The target is an esterase from Synechococcales.

Target sequence: MATSRLMYLHGLASSPRSAKARFLTGRAQAAGLTLQCPDLNTGGFHHLTFGRMLDQTRALIRAQPGPVLLLGSSLGGLVAAWCAQGDCQVKGLLLLAPAFDFLHNWLPRLPIEQRTSWEQGEPLWIHHHGEGKCLPLGPLFLQDMARFSETHALVRPLPTRIVHGRQDDVIHVAASRRFAASRPWVRLLEVDADHHLAGVSGLIWRQVEALLKDMATREGASCPH

Starting minibinder: SSVEKIKEYMKKKEPKKAVKEFEKLYKEILKNPKKYKKTYFELVKLFFSNGVNKSPVPSEYFI

In silico complex, binder last:
Amino acid sequence: MATSRLMYLHGLASSPRSAKARFLTGRAQAAGLTLQCPDLNTGGFHHLTFGRMLDQTRALIRAQPGPVLLLGSSLGGLVAAWCAQGDCQVKGLLLLAPAFDFLHNWLPRLPIEQRTSWEQGEPLWIHHHGEGKCLPLGPLFLQDMARFSETHALVRPLPTRIVHGRQDDVIHVAASRRFAASRPWVRLLEVDADHHLAGVSGLIWRQVEALLKDMATREGASCPH
Amino acid sequence: SSVEKIKEYMKKKEPKKAVKEFEKLYKEILKNPKKYKKTYFELVKLFFSNGVNKSPVPSEYFI
Repeated sequence: MATSRLMYLHGLASSPRSAKARFLTGRAQAAGLTLQCPDLNTGGFHHLTFGRMLDQTRALIRAQPGPVLLLGSSLGGLVAAWCAQGDCQVKGLLLLAPAFDFLHNWLPRLPIEQRTSWEQGEPLWIHHHGEGKCLPLGPLFLQDMARFSETHALVRPLPTRIVHGRQDDVIHVAASRRFAASRPWVRLLEVDADHHLAGVSGLIWRQVEALLKDMATREGASCPH
Repeated sequence: SSVEKIKEYMKKKEPKKAVKEFEKLYKEILKNPKKYKKTYFELVKLFFSNGVNKSPVPSEYFI
């Protein structure tokens, strides 16, 4: 029986040192498991694209054999979902407040002056939690994101759990409701929390445990790739 | 308040002083982004209409 690999994907302007990553790493270790937490800022923030985050994640998955459970938060959740569509090693998904319909739901929440300036070619200056300082994000991120924002192509049936806060004012929970509505293999768990999912870490780990069981009973799930 | 100081400096066309005061306020914005969201948006509009185009976005507004 193959031992599943666990990988956590952080969101935009975050890092593998986030509170969520640290908690999950500690819980995995206590269960005799290793959680891999790649730094998706690798290559620098100014020229970051969703495609680069995706490519880096795919390379790490493919570097070793074996089934993978991907965990992803916010934009990292969208990376995880896209990886699962294209890579058969991914056998389960845990999505934490995933950034579905990112351009439609998130981009209008920026002040219009900053959005317009970014669209016109100026960098968007962001407080980067992972670096603890303000860093520029180039307009290529916005242009590249259009390729991945829509989720209609994400149709591979695999064990999938979503945890999303009902008070999430960054990515409204409706985005996860829409994703789950047409995908019977997806279980959406709505909680009383905001985008950060503070206070539900125990619930999150229980979803990891449930997914590991689901992955073990669904060996050989088909993947066209 | 810091908001009123920023508005006053911008009226007097002293954008460097306004930016310095904004940097002080920004530390408080990062501590409680939801509380200051409307204030932040108003200040961004004020700065951009006066040619000041560098206002960092708290990551909580889009992550």

The structures and binding effects described here, however plausible, were computed rather than measured.

## Step 1: V57Y

With V57Y, predicted affinity for the target decreased. The binder's loop residue V57 had lain against target L110 and L124, its backbone hydrogen-bonded to those of W125 and H127. The variant could not be placed reliably, so its contacts offered no explanation, and the starting design was kept.

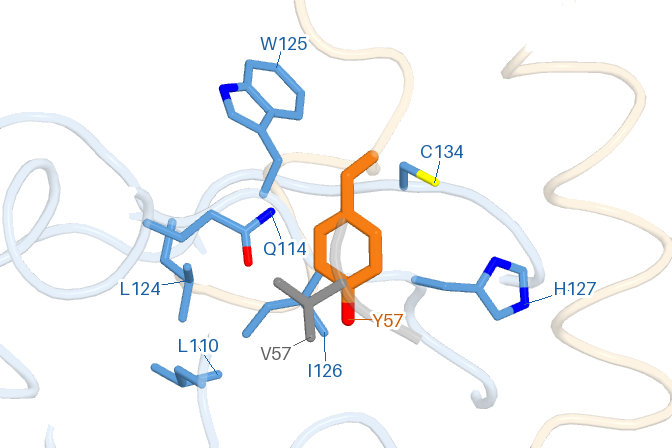
V57Y laid onto the earlier pose, with the old side chain gray, the new one orange and target residues, including L110, L124 and W125, blue. Only one of the repeated predictions is pictured each time, with dashes for its possible hydrogen bonds; the text counts only contacts that most of the models share.

## Step 2: K45M, K54A, I63V

After K45M, K54A and I63V, the binder was expected to bind more loosely. K45 in its third helix had rested against target E113, and its terminal I63 against target S74, while K54 had no steady partner. No convincing binding mode emerged, and no single substitution could be blamed. All were dropped.

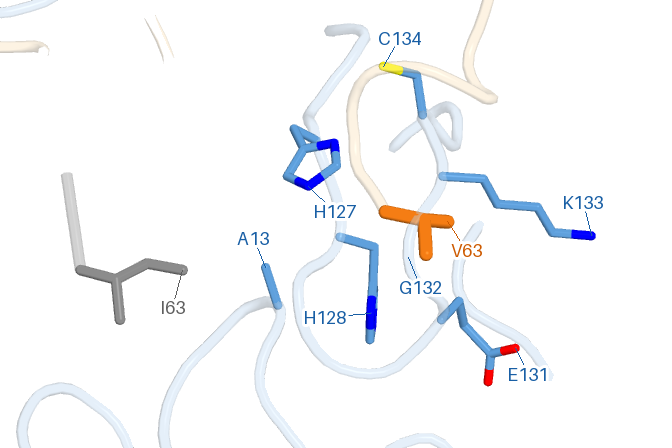
I63V superimposed on the earlier pose, with target A13, H127 and H128.

## Step 3: F41W, K45V, F48I

In the F41W, K45V, F48I variant, the modelled interaction was disfavoured. These third-helix residues had covered target R109, L110, P111, E113 and Q114. Reshaping them together may have spoiled that fit, but the variant's position was uncertain, and it was set aside.

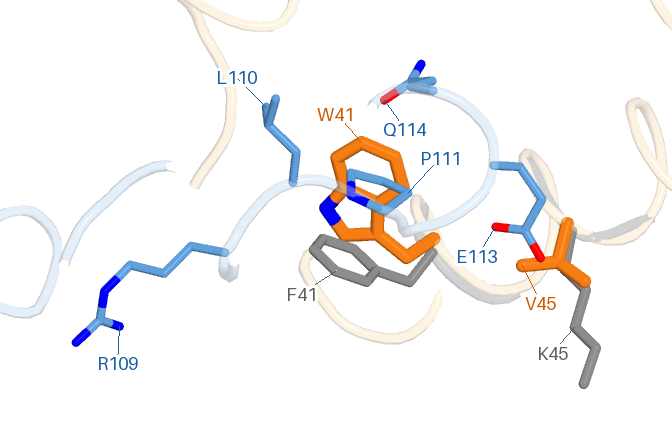
F41W and K45V laid onto the earlier pose, beside target L110, P111 and E113.

## Step 4: F48M

F48M left the binder's predicted hold about as it was. Methionine lay against target E113 and Q114 as phenylalanine had, suggesting that a flexible nonpolar chain could stand in for the ring. Elsewhere, binder S59 gained a hydrogen bond to the target's H127 backbone, while binder F62 lost its backbone bond to target W106. F48 stayed.

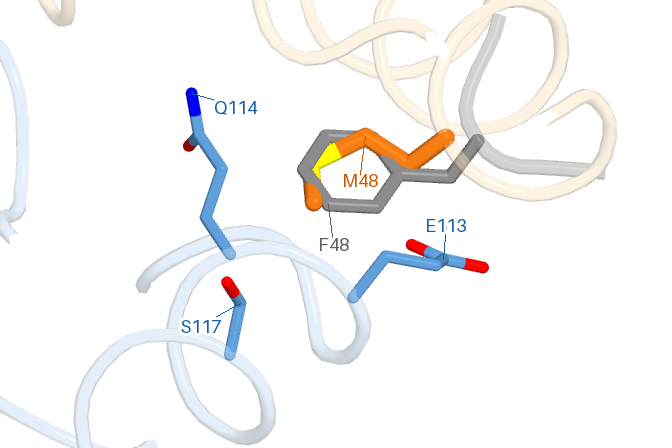
F48M beside target E113, Q114 and S117.

## Step 5: Y26Q, F41L

With Y26Q and F41L, computed affinity fell. Y26, in the binder's second helix, had leaned on target H127, and F41 on target R109, L110 and P111. Losing both rings may have removed useful packing surface, though there was no dependable complex to confirm it. Neither substitution was kept.

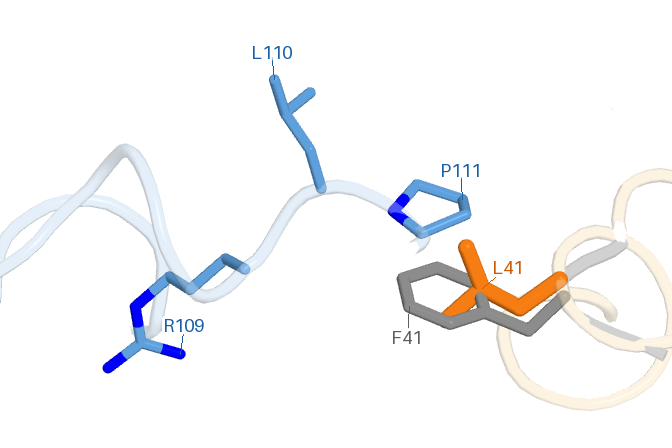
F41L superimposed on the earlier pose, with target R109, L110 and P111.

## Step 6: V44Y

After V44Y, the binder was predicted to bind more loosely. Its V44 had sat against target P111 and Q114, whereas the variant found no well-defined placement. Tyrosine was perhaps too bulky for this spot on the third helix, and valine remained.

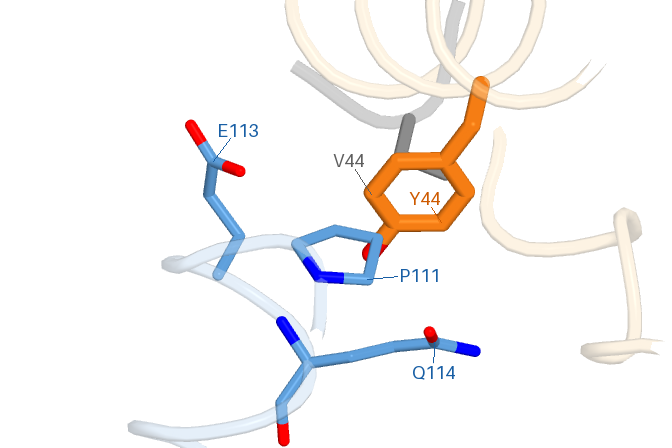
V44Y beside target P111, E113 and Q114.

## Step 7: K34S, I63F

In the K34S, I63F variant, binding was predicted to be disfavoured. Serine removed the charge behind binder K34's salt bridge with target D194, and phenylalanine enlarged the residue that had met target S74. Either could have mattered, since the new arrangement was unresolved. Both were discarded.

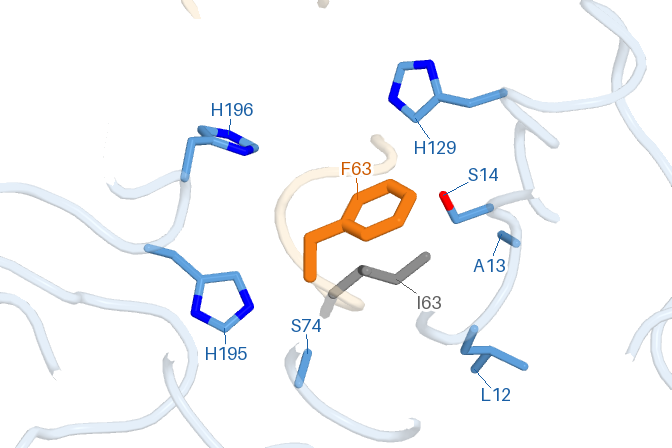
I63F among target A13, S74, H195 and H196.

## Step 8: F62W, I63E

F62W with I63E left the modelled hold looser. Binder F62 had nestled among target L12, W106 and I126, with I63 against target S74. A larger ring and an added charge may have suited this largely nonpolar site poorly, although the variant gave no trustworthy contacts. The start remained the best design so far.

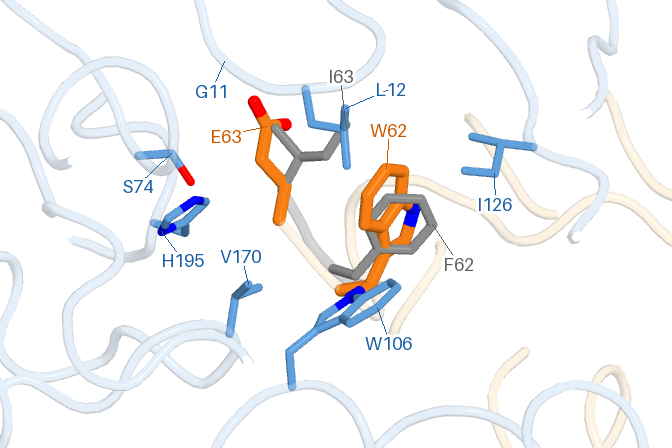
F62W and I63E with target L12, S74, W106 and I126.

## Step 9: Y26F

With Y26F, predicted affinity increased. The ring still lay against target H127, so the hydroxyl appeared dispensable. Meanwhile, binder S59 and E60 lost their hydrogen bonds to target H129, and E60 its packing there, so the contacts did not explain the gain. Y26F was carried forward.

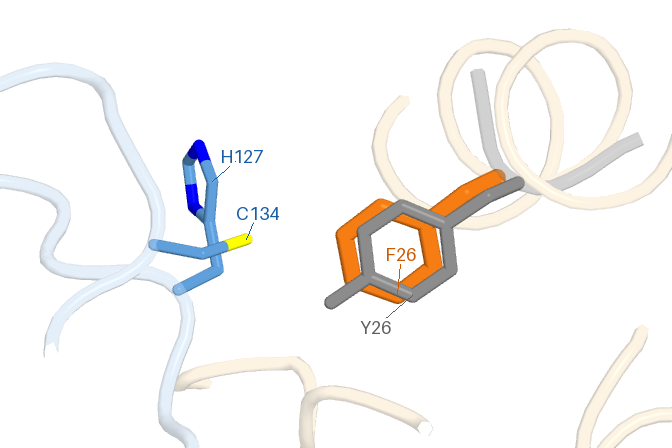
Y26F beside target H127 and C134.

## Step 10: K45D

After K45D, the binder was expected to bind far more loosely than the best design so far. Its long, positive lysine had lain along target E113. A short, negative aspartate would offer less packing and probably repel that glutamate, though no reliable complex was obtained. K45 was retained.

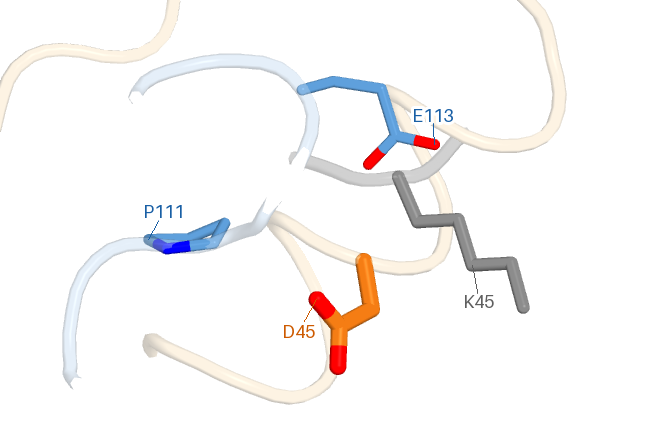
K45D beside target P111 and E113.

## Step 11: F26V, V44M, S59D

In the F26V, V44M, S59D variant, the computed interaction was strongly disfavoured. The substitutions removed the ring on target H127, lengthened the side chain facing target P111 and Q114, and put a charge where serine had only grazed target A13, H127 and H129. The binder's placement became uncertain, the effects could not be separated, and none was kept.

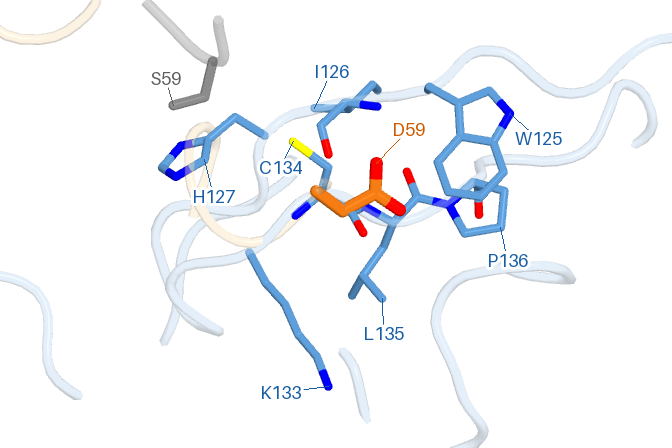
S59D laid onto the earlier pose, with target W125, H127 and C134.

## Step 12: V44A, F48H

V44A with F48H left the predicted hold looser. The original pair had covered target P111, E113, Q114 and S117. A smaller alanine and a more polar histidine plausibly thinned that packing, but the variant had no clear binding mode and was dropped.

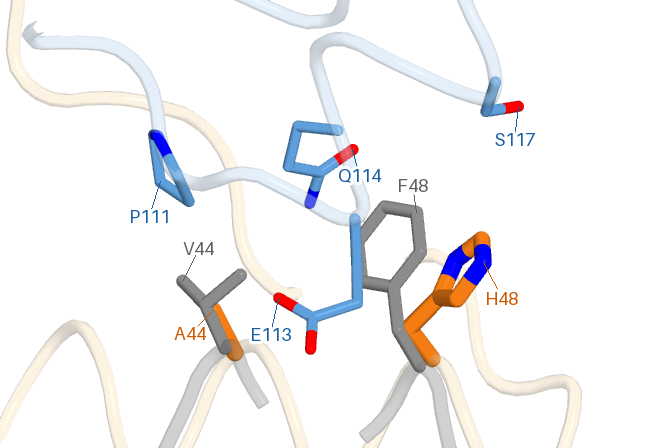
F48H and V44A facing target P111, E113, Q114 and S117.

## Step 13: P56F, V57Y

With P56F and V57Y, modelled affinity rose, and both were carried forward. Binder F56 lay against target W125 and C134, as proline had. Y57 kept the backbone bonds to target W125 and H127 but exchanged target L124 for W106, L110 and P111, a broad nonpolar surface suited to a ring. Binder F26 also reached target C134 and binder S55 added a hydrogen bond to target Q114, although binder K37 approached the like-charged target R109.

V57Y alone had fared worse in step 1, so its effect apparently depended on the accompanying residues.

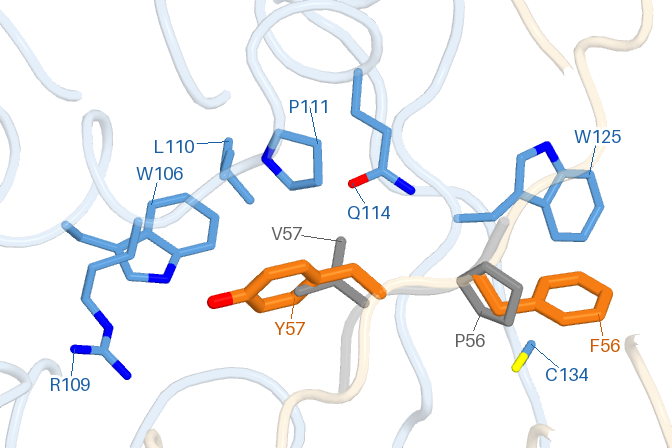
V57Y and P56F with target W106, L110, P111, W125 and C134.

## Step 14: N53R, S55I, F56P

After N53R, S55I and F56P, the binder was predicted to bind far more tightly, and it became the best design so far. Its R53 only brushed target S117 and W125, where asparagine had brushed E122. I55 kept the backbone bond to target Q114 but lost serine's additional bond, and the restored P56 touched target C134.

Farther along, binder S59 gained hydrogen bonds to the backbones of target H127 and H129. Binder K37 no longer sat near target R109, and F26 lost target C134. A better-seated loop and less repulsion may have helped, but no substitution could be credited alone.

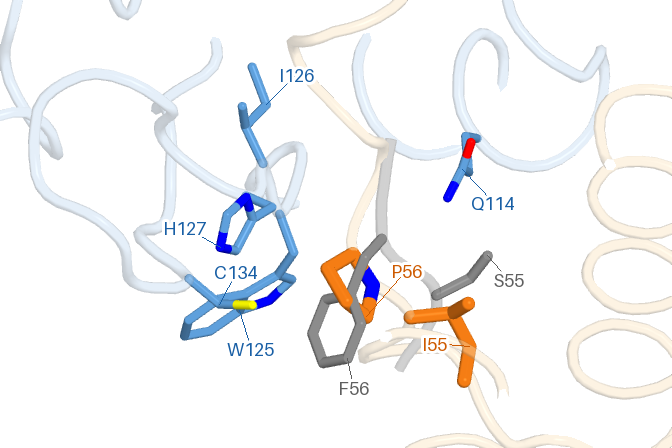
F56P and S55I with target Q114, W125 and C134.

## Step 15: F41L, Y57L

In the F41L, Y57L variant, the predicted interaction was disfavoured. Both leucines still touched target P111, but neither reached target L110, and L57 also lost target W106 while keeping its backbone bonds. Binder Y40 and V44 slipped off target P111, and S59 lost its backbone pairing with target H127. The rings seemed to span this patch better, and both stayed.

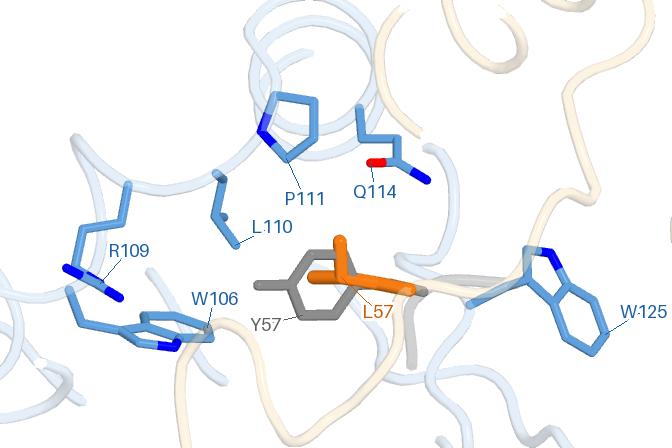
Y57L beside target W106, L110 and P111.

## Step 16: R53E, K54A, I55K

R53E, K54A and I55K left the computed hold far looser and were rejected. Binder K54 had lain against target W125, R53 had skimmed the same ring, and the I55 backbone had bonded to target Q114. Lost packing or rearranged charges may have unsettled the loop, but the variant could not be positioned with any certainty.

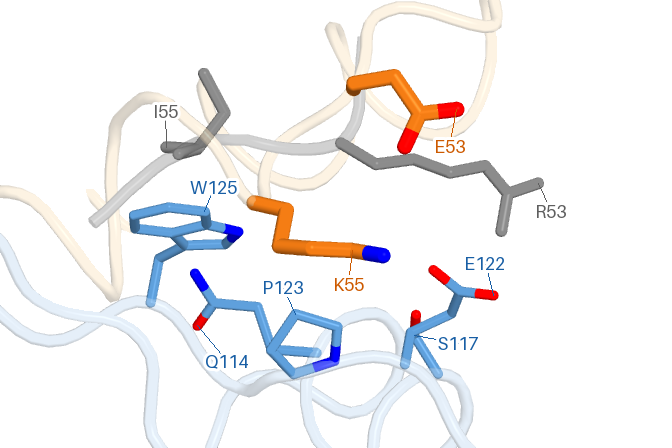
I55K and R53E laid onto the earlier pose, with target Q114, E122 and W125.

## What the predictions favour

The best design overall came from step 14. It carried Y26F, N53R, S55I and V57Y, and was predicted to bind far better than the start, with a confidently modelled interface.

Final sequence: SSVEKIKEYMKKKEPKKAVKEFEKLFKEILKNPKKYKKTYFELVKLFFSNGVRKIPYPSEYFI

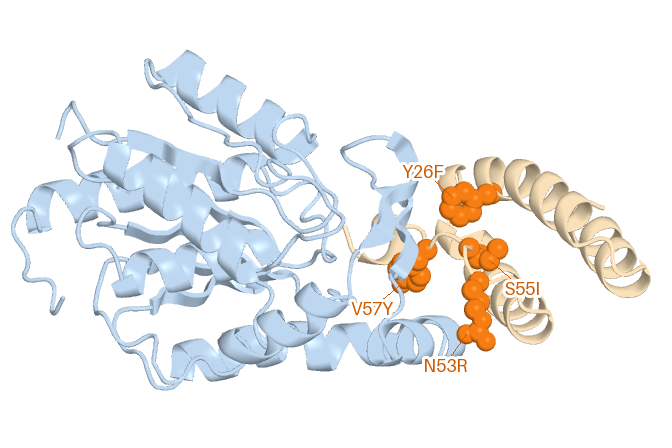
The final complex, with the target pale blue, the binder pale orange and side chains that differ from the start as orange spheres.

The predictions favoured a binder loop whose backbone paired with target W125 and H127 through positions 57 and 59, and bonded to target Q114 through position 55. In the best loop, R53, K54, I55 and P56 preceded an aromatic Y57 covering target W106, L110 and P111. The nonpolar F62 and I63 followed, around target L12, A13, W106 and H129.

On the binder's helices, phenylalanine was preferred at 26, joining L30 against target H127. The target stretch from L110 to S117 was best met by aromatic F41, compact V44, long, positive K45 and phenylalanine or methionine at 48, with Y40 hydrogen-bonding to target Q114.

The clearest things to avoid were aspartate at binder position 45 and tyrosine at 44. Less certainly, because they came in combinations, the predictions also disfavoured losing the rings at 26, 41 and 57 or placing acidic residues at 53, 59 and 63.